Side-chain replacements in a minibinder against a tautomerase-like protein

A cysteine, the first of an adjacent pair, sits amid a helical patch on the target, a 4-oxalocrotonate tautomerase-like domain-containing protein from Actinomycetes. Small and nonpolar side chains lie near it, along with several charged ones.

Target sequence: MPVAHCHLVEGAYTPEQHRELLTAASCCYAEVLDSPIERVRAFVVRYHPDDVAVAGTLVGAGAPPAPDFTAIVLAGRPATQRQELAARFTDLIVDLLGAQRSLVRGQIVEVDPANWVIAGTAAATTRASEIAGRGGAAQTPS

Starting 64-residue minibinder: GPLSRPERRAIYEELARAEGLEPTLYDFMRYFLRYFSSDITEEEYRAYLREKLRKRAAEVRANQ

Structure prediction before any mutation:
């Protein structure tokens, strides 16, 4: 299931910037992964400026806040989707937060469906039900 | 010059209400992301939104 964590220094961005980023990241997940929006979650994880170091200097001591993201997806997605997702998340952070691109980092984390739980049931069980339909053919995009 | 994010939002809200739709941040971001990094004119953006909002209004009616 698509889950994004945006690691942001507390106070570096406005509540409106947080709202825009979380909403845009959610839209981006749904579009890039062709996933229903109801499966998407996006979080801001807030850090005190003295709890973030950039190149060995604390943000509270004058280092730039350098946003970071972790984008979690279920394993089995094509590399092109993961690469597009990472590129678009970087673009969103730069444009919506005004972050310096060279300081934005992130990673895509793949999770085995057997290890991701929804309502107490592994995603592998739910996904197997979805795949068990006729042949499991993907819908062709137009 | 390029349309700013607030300008695009104002245009979206105007056109959504003209179609009888309540503007939402989610729908705004869907339409904003399409031209996220492009130098789009106001006229081009309005044409794009009219097409999308006509489709959205039809979807809302179909779900009634």
């Amino acid at each position: 299931m698509p889950v994004a964590h945006c690691h942001l220094v507390e106070g570096a961005y406005t509540p409106e910037q947080h709202r825009e980023l979380l909403t845009a990241a959610s839209c981006c997940y749904a579009e890039v992964l062709d996933s229903p929006i109801e499966r998407v979650r996006a979080f801001v994880v807030r850090y005190h400026p003295d709890d973030v170091a950039v190149a060995g200097t604390l943000v509270g001591a004058g280092a730039p806040p350098a946003p970071d993201f972790t984008a979690i997806v279920l394993a089995g997605r094509p590399a092109t989707q993961r690469q597009e997702l990472a590129a678009r998340f970087t673009d969103l952070i730069v444009d919506l937060l005004g972050a310096q691109r060279s300081l934005v980092r992130g990673q895509i984390v793949e999770v085995d469906p057997a290890n991701w739980v929804i309502a107490g049931t592994a995603a592998a069980t739910t996904r197997a039900s979805e795949i068990a339909g006729r042949g499991g053919a993907a819908q062709t995009p137009s | 010059g390029p349309l700013s994010r607030p300008e695009r939002r104002a245009i979206y809200e105007e056109l959504a209400r003209a179609e009888g739709l309540e503007p939402t941040l989610y729908d705004f971001m869907r339409y904003f992301l399409r031209y996220f990094s492009s130098d789009i004119t106001e006229e081009e953006y309005r044409a794009y939104l009219r097409e999308k909002l006509r489709k959205r209004a039809a979807e809302v009616r179909a779900n009634q």

All structures and outcomes here are computed predictions, with no affinity measurement behind them. Each variant is made from, and compared with, the working design, meaning the best so far. Replaced residues always belong to the binder, and the residues they touch belong to the target.

1. Arg5, in the binder's first helix, forms salt bridges with target Glu20 and Asp95 and rests on Leu96. Leu33, in the second helix, touches Ala24 and Cys27. What does Arg5→Glu/Leu33→Ala do?

Result: The pair is expected to hurt, and the variant cannot be placed reliably on the target. Glutamate would face two acidic residues and alanine would give up nonpolar contact, so either could be responsible.

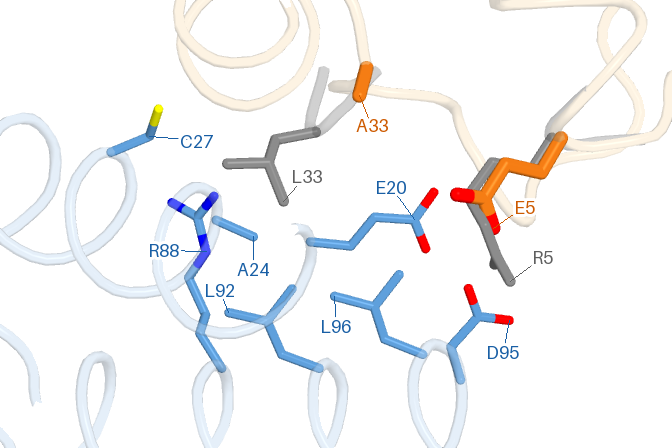
Arg5→Glu/Leu33→Ala laid onto the earlier pose near target Glu20, Ala24, Cys27 and Asp95, with old side chains gray, new ones orange and target residues blue. Dashes in these pictures mark polar contacts in a single prediction; the text goes by what most predictions agree on, which may be fewer bonds.

2. Phe36, in a binder loop, lies against target Asp91, Leu92 and Asp95. How does Phe36→Val fare?

Result: This replacement is expected to hurt, and no dependable binding arrangement emerges. Valine is also nonpolar, but is probably too short to cover the surface under the ring.

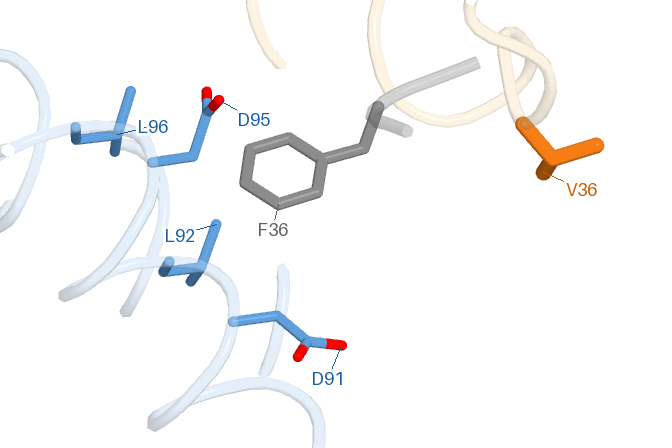
Phe36→Val laid onto the earlier pose beside target Asp91, Leu92, Asp95 and Leu96.

3. Leu25, in the second helix, touches target Arg19 and Thr23, while binder Arg5 pairs with Glu20 and Asp95. What follows from Arg5→Ser/Leu25→Tyr?

Result: Together they are expected to hurt, leaving the binder's position uncertain. Serine cannot form the salt bridges and tyrosine may be too bulky, but the two effects are not separated.

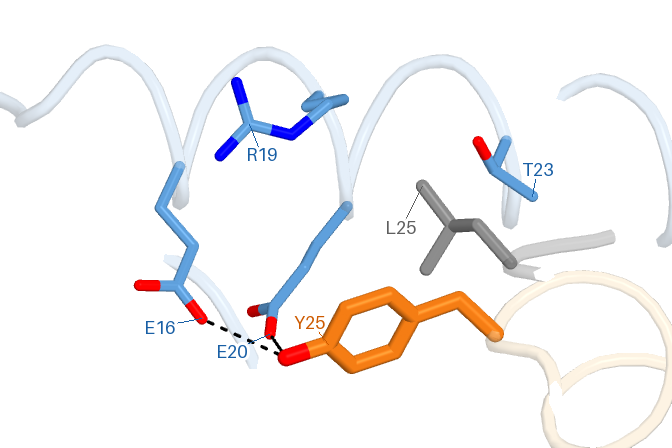
Leu25→Tyr with target Glu16, Arg19, Glu20 and Thr23.

4. What happens with Leu25→Ser alone, at that same contact with target Arg19 and Thr23?

Result: Serine is expected to hurt, and the model finds no convincing placement. Leucine presumably covers the threonine methyl group and the arginine's hydrocarbon stem, which a small polar side chain would do poorly.

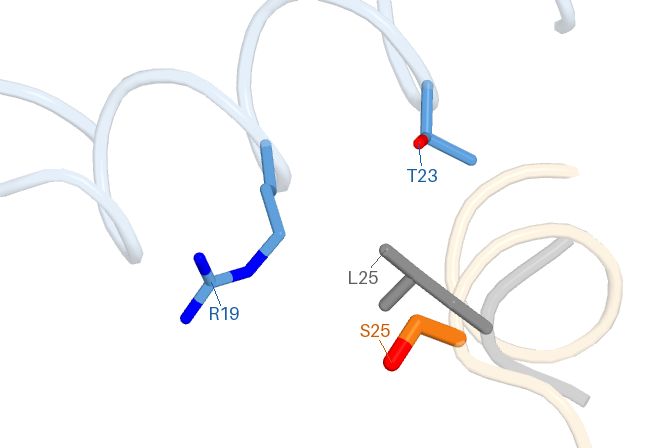
Leu25→Ser laid onto the earlier pose next to target Arg19 and Thr23.

5. Tyr26, in the second helix, meets target Thr23, Cys27 and Ile37, and binder Phe36 covers Asp91, Leu92 and Asp95. What is the effect of Tyr26→Leu/Phe36→His?

Result: The pair is expected to make little difference, so the starting sequence remains the working design. His36 keeps the ring's partners and adds a hydrogen bond to Asp95, while Leu26 touches only Thr23 and binder Leu33 loses target Ala24. Gains and losses may cancel, or both replacements may be nearly neutral.

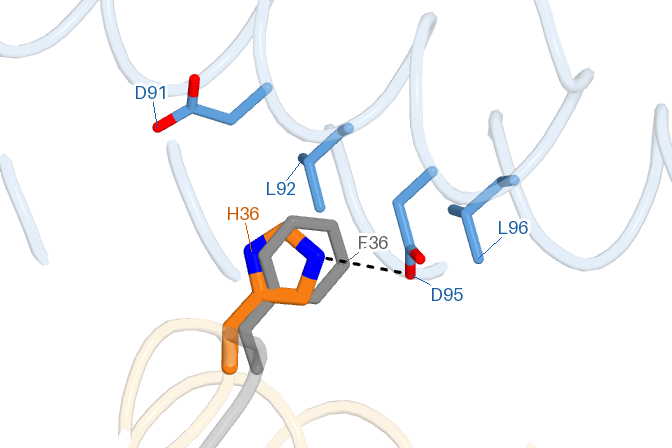
Phe36→His with target Asp91, Leu92, Asp95 and Leu96.

6. Met29, in the second helix, lies across target Glu20, Thr23 and Ala24. How does Met29→Ser compare?

Result: The change is expected to hurt, and the complex has no reliably predicted arrangement. The target's small Ala24 probably leaves room that a larger binder side chain needs to fill.

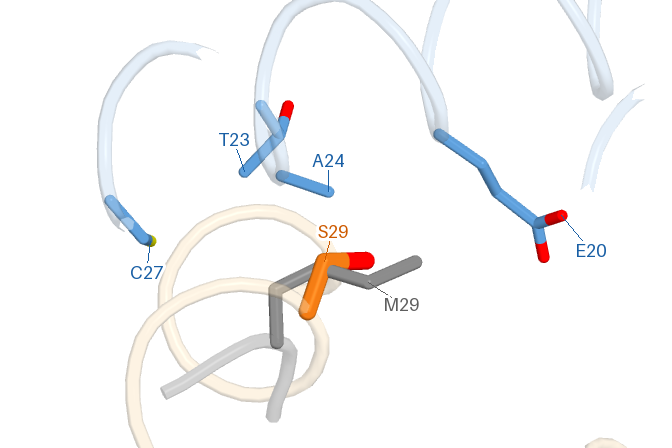
Met29→Ser laid onto the earlier pose near target Glu20, Thr23, Ala24 and Cys27.

7. What does Met29→Phe do on the same patch of target Glu20, Thr23 and Ala24?

Result: Phenylalanine is expected to help, and this variant becomes the working design. The ring keeps methionine's partners and also reaches Cys27 and Leu96, suggesting that it better fills the space between two target helices. Elsewhere, binder Arg5 gains a hydrogen bond to the Asp95 backbone, and binder Leu33 loses Ala24.

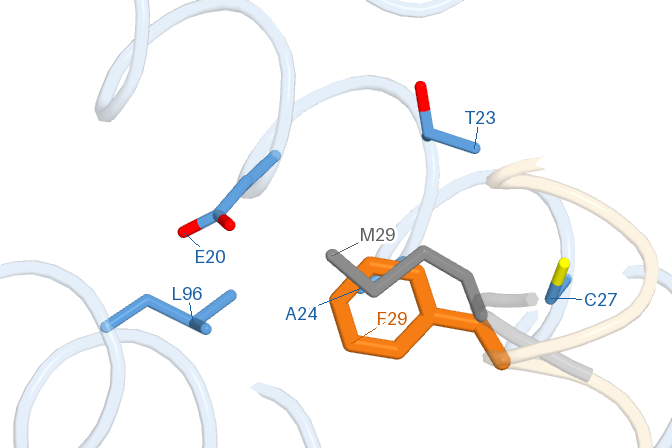
Met29→Phe among target Glu20, Thr23, Ala24, Cys27 and Leu96.

8. Binder Tyr26 sits against target Thr23, Cys27 and Ile37, whereas loop residue Ser37 only grazes Asp91. What comes of Tyr26→Leu/Ser37→Gly?

Result: The combination is expected to help, and both replacements are carried forward. Leu26 keeps tyrosine's partners this time, and Gly37 makes no lasting contact. The contacts do not explain the gain. Glycine might ease the loop's turn, but its effect is not isolated.

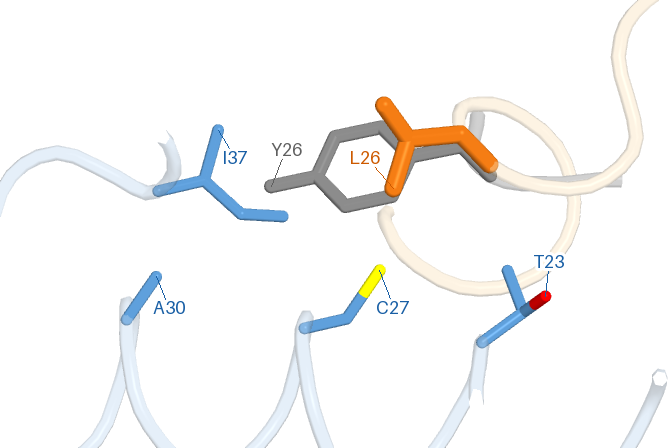
Tyr26→Leu with target Thr23, Cys27, Ala30 and Ile37.

9. In the working design, Arg5 pairs with target Asp95 and touches Leu96. Binder Leu33 contacts Cys27, Cys28 and Leu92, with a backbone hydrogen bond to Arg88. How does Arg5→Ser/Leu33→Met fare?

Result: These replacements are expected to help, and both enter the working design. Ser5 hydrogen-bonds to Asp95, while Met33 retains leucine's contacts and extends to Glu31. The longer, flexible methionine may fit well enough to outweigh the lost salt bridge, though the gain belongs to the pair.

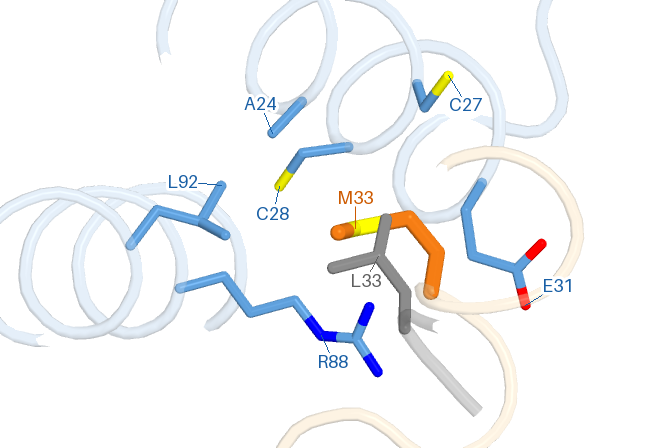
Leu33→Met with target Cys27, Cys28, Glu31, Arg88 and Leu92.

10. Arg9, in the first helix, forms salt bridges with target Glu16 and Glu20, and binder Phe36 still rests on Asp91, Leu92 and Asp95. What does Arg9→Met/Phe36→Leu do?

Result: This pair is expected to hurt badly. Met9 merely brushes Glu20, while Leu36 keeps the ring's partners. Lost charge pairing is a plausible cause, but leucine may also fit those partners less well.

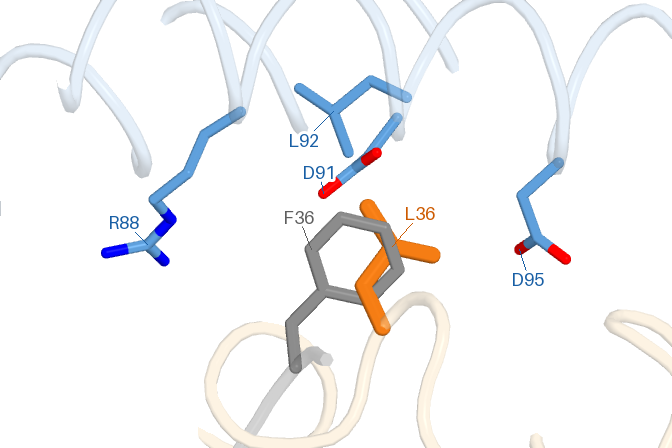
Phe36→Leu beside target Arg88, Asp91, Leu92 and Asp95.

11. With the binder's ring still on target Asp91, Leu92 and Asp95, what does Phe36→Val do in the present working design?

Result: Here valine is expected to hurt greatly. It touches Arg88 and Asp91 but misses Leu92 and Asp95, and binder Ser5 loses its hydrogen bond to Asp95. The improvements elsewhere apparently cannot make up for valine's short reach.

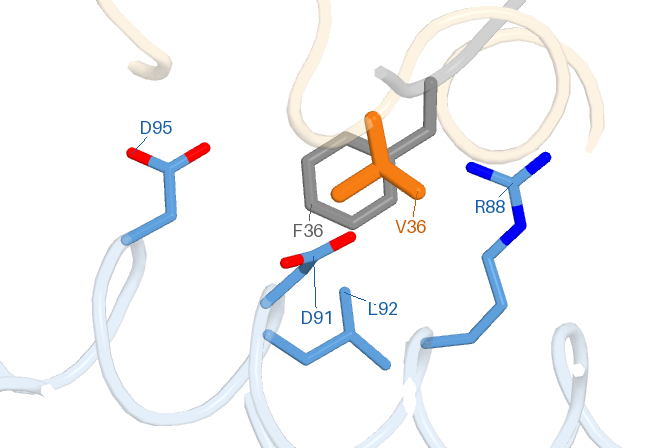
Phe36→Val with target Arg88, Asp91, Leu92 and Asp95.

12. How does Phe36→Ala compare at that contact with target Asp91, Leu92 and Asp95?

Result: Alanine, too, is expected to hurt severely. It has no persistent contact with the target, although binder Met33 picks up Ala24. Together with the valine variants, this suggests that position 36 needs a broad side chain.

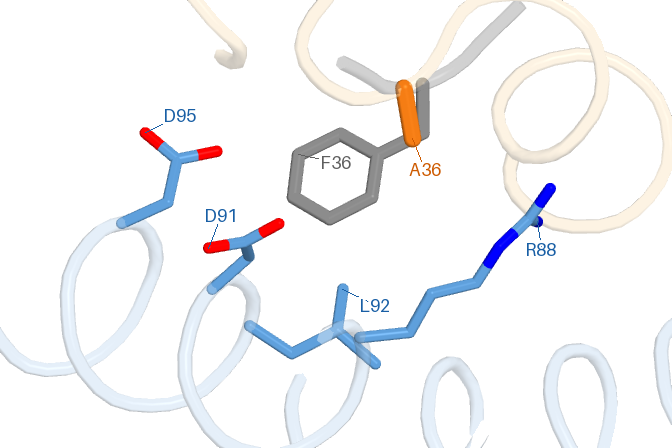
Phe36→Ala near target Arg88, Asp91, Leu92 and Asp95.

13. Binder Leu25 now touches target Arg19, Glu20 and Thr23. Binder Met33 lies against Cys27, Cys28, Glu31 and Leu92, with a backbone hydrogen bond to Arg88. What follows from Leu25→Val/Met33→Ser?

Result: Shortening both is expected to hurt a great deal, and no trustworthy placement is found. Packing is probably lost at two points along the second helix, though the share of each is unknown.

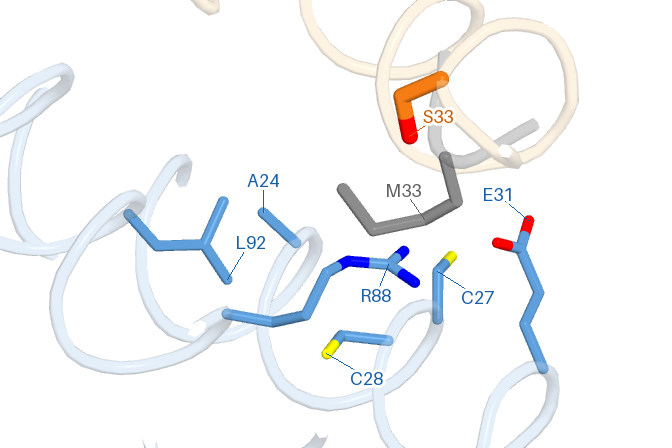
Met33→Ser with target Cys27, Cys28, Glu31, Arg88 and Leu92.

14. Met33 covers the target's cysteine pair, Glu31 and Leu92, while its neighbor in the second helix, Arg34, only skims Glu31. What is the effect of Met33→Phe/Arg34→Lys?

Result: The two are expected to hurt substantially. Phe33 touches Ala24, Cys27, Cys28 and Leu92 but loses Glu31 and the backbone hydrogen bond to Arg88, and Lys34 has no stable partner. A rigid ring may displace the backbone here, although lysine could contribute to the loss.

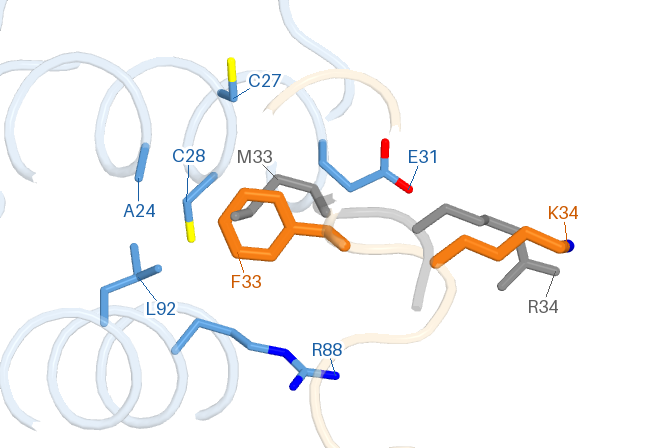
Met33→Phe/Arg34→Lys with target Ala24, Cys27, Cys28, Glu31, Arg88 and Leu92.

15. Binder Ser5 hydrogen-bonds to target Asp95, and Arg30, in the second helix, makes glancing contact with Cys27 and Ile37. How does Ser5→Arg/Arg30→Ser fare?

Result: The exchange is expected to help, and both replacements are kept. Arg5 forms salt bridges with Glu20 and Asp95 and lies against Asp95 and Leu96, while Ser30 just brushes Cys27. Binder Arg9 loses its bridge to Glu16, and binder Phe36 trades Asp95 for Arg88. Arginine seems better suited to the acidic surroundings of position 5 than to position 30, but neither replacement is tested alone.

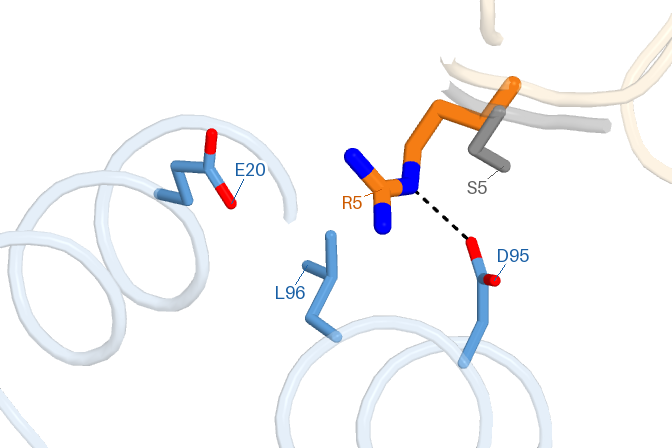
Ser5→Arg with target Glu20, Asp95 and Leu96.

16. Binder Phe29 contacts target Glu20, Thr23, Ala24, Cys27 and Leu96. What does Phe29→Tyr do?

Result: The added hydroxyl is expected to help, and tyrosine joins the working design. Tyr29 hydrogen-bonds to Glu20 and keeps the ring's contacts except Leu96. The likely advantage is that it offers the carboxylate a donor while still covering the nonpolar surface.

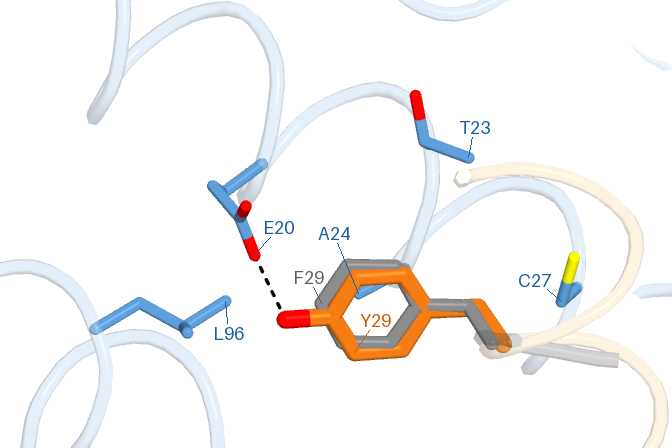
Phe29→Tyr among target Glu20, Thr23, Ala24, Cys27 and Leu96.

The best design overall is variant 16, which is predicted to bind far better than the start. It carries Tyr26→Leu/Met29→Tyr/Arg30→Ser/Leu33→Met/Ser37→Gly, and its interface is modelled with confidence.

Final sequence: GPLSRPERRAIYEELARAEGLEPTLLDFYSYFMRYFGSDITEEEYRAYLREKLRKRAAEVRANQ

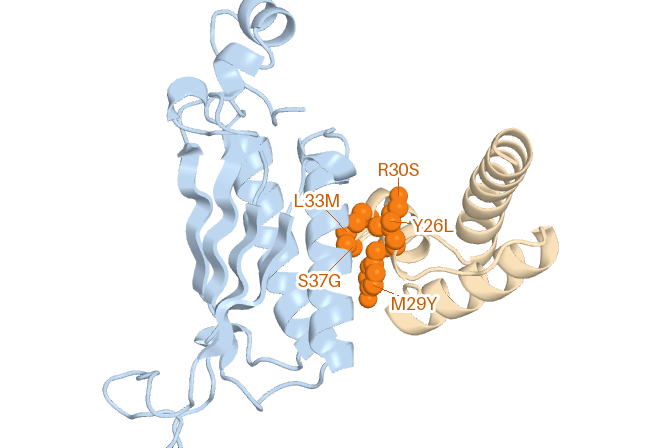
The whole final complex, with the target pale blue, the binder pale orange and side chains that differ from the start as orange spheres.

The predictions favor a binder helix that lays substantial side chains over target Thr23, Ala24 and the cysteine pair. Binder position 29 does best with an aromatic ring, especially tyrosine, which can hydrogen-bond to target Glu20. At position 33 they favor flexible methionine, reaching from target Cys27 and Cys28 to Glu31 and Leu92, although all evidence there comes from paired replacements. Leucine is favored at position 25, against target Arg19 and Thr23, and is accommodated at 26.

Outside that helix, the predictions favor a ring at binder position 36, against target Asp91 and Leu92. Phenylalanine serves, and histidine appears tolerated in one paired variant. Arginines at binder positions 5 and 9 complement target Asp95 and Glu20, though serine at 5 also appears in an improved variant. Positions 30 and 37 can be small.

The clearest things to avoid, by these predictions, are serine at binder position 25 or 29 and valine or alanine at 36. Paired variants also cast doubt on glutamate at 5, methionine at 9, tyrosine or valine at 25, leucine at 36, and either a very small side chain or phenylalanine at 33.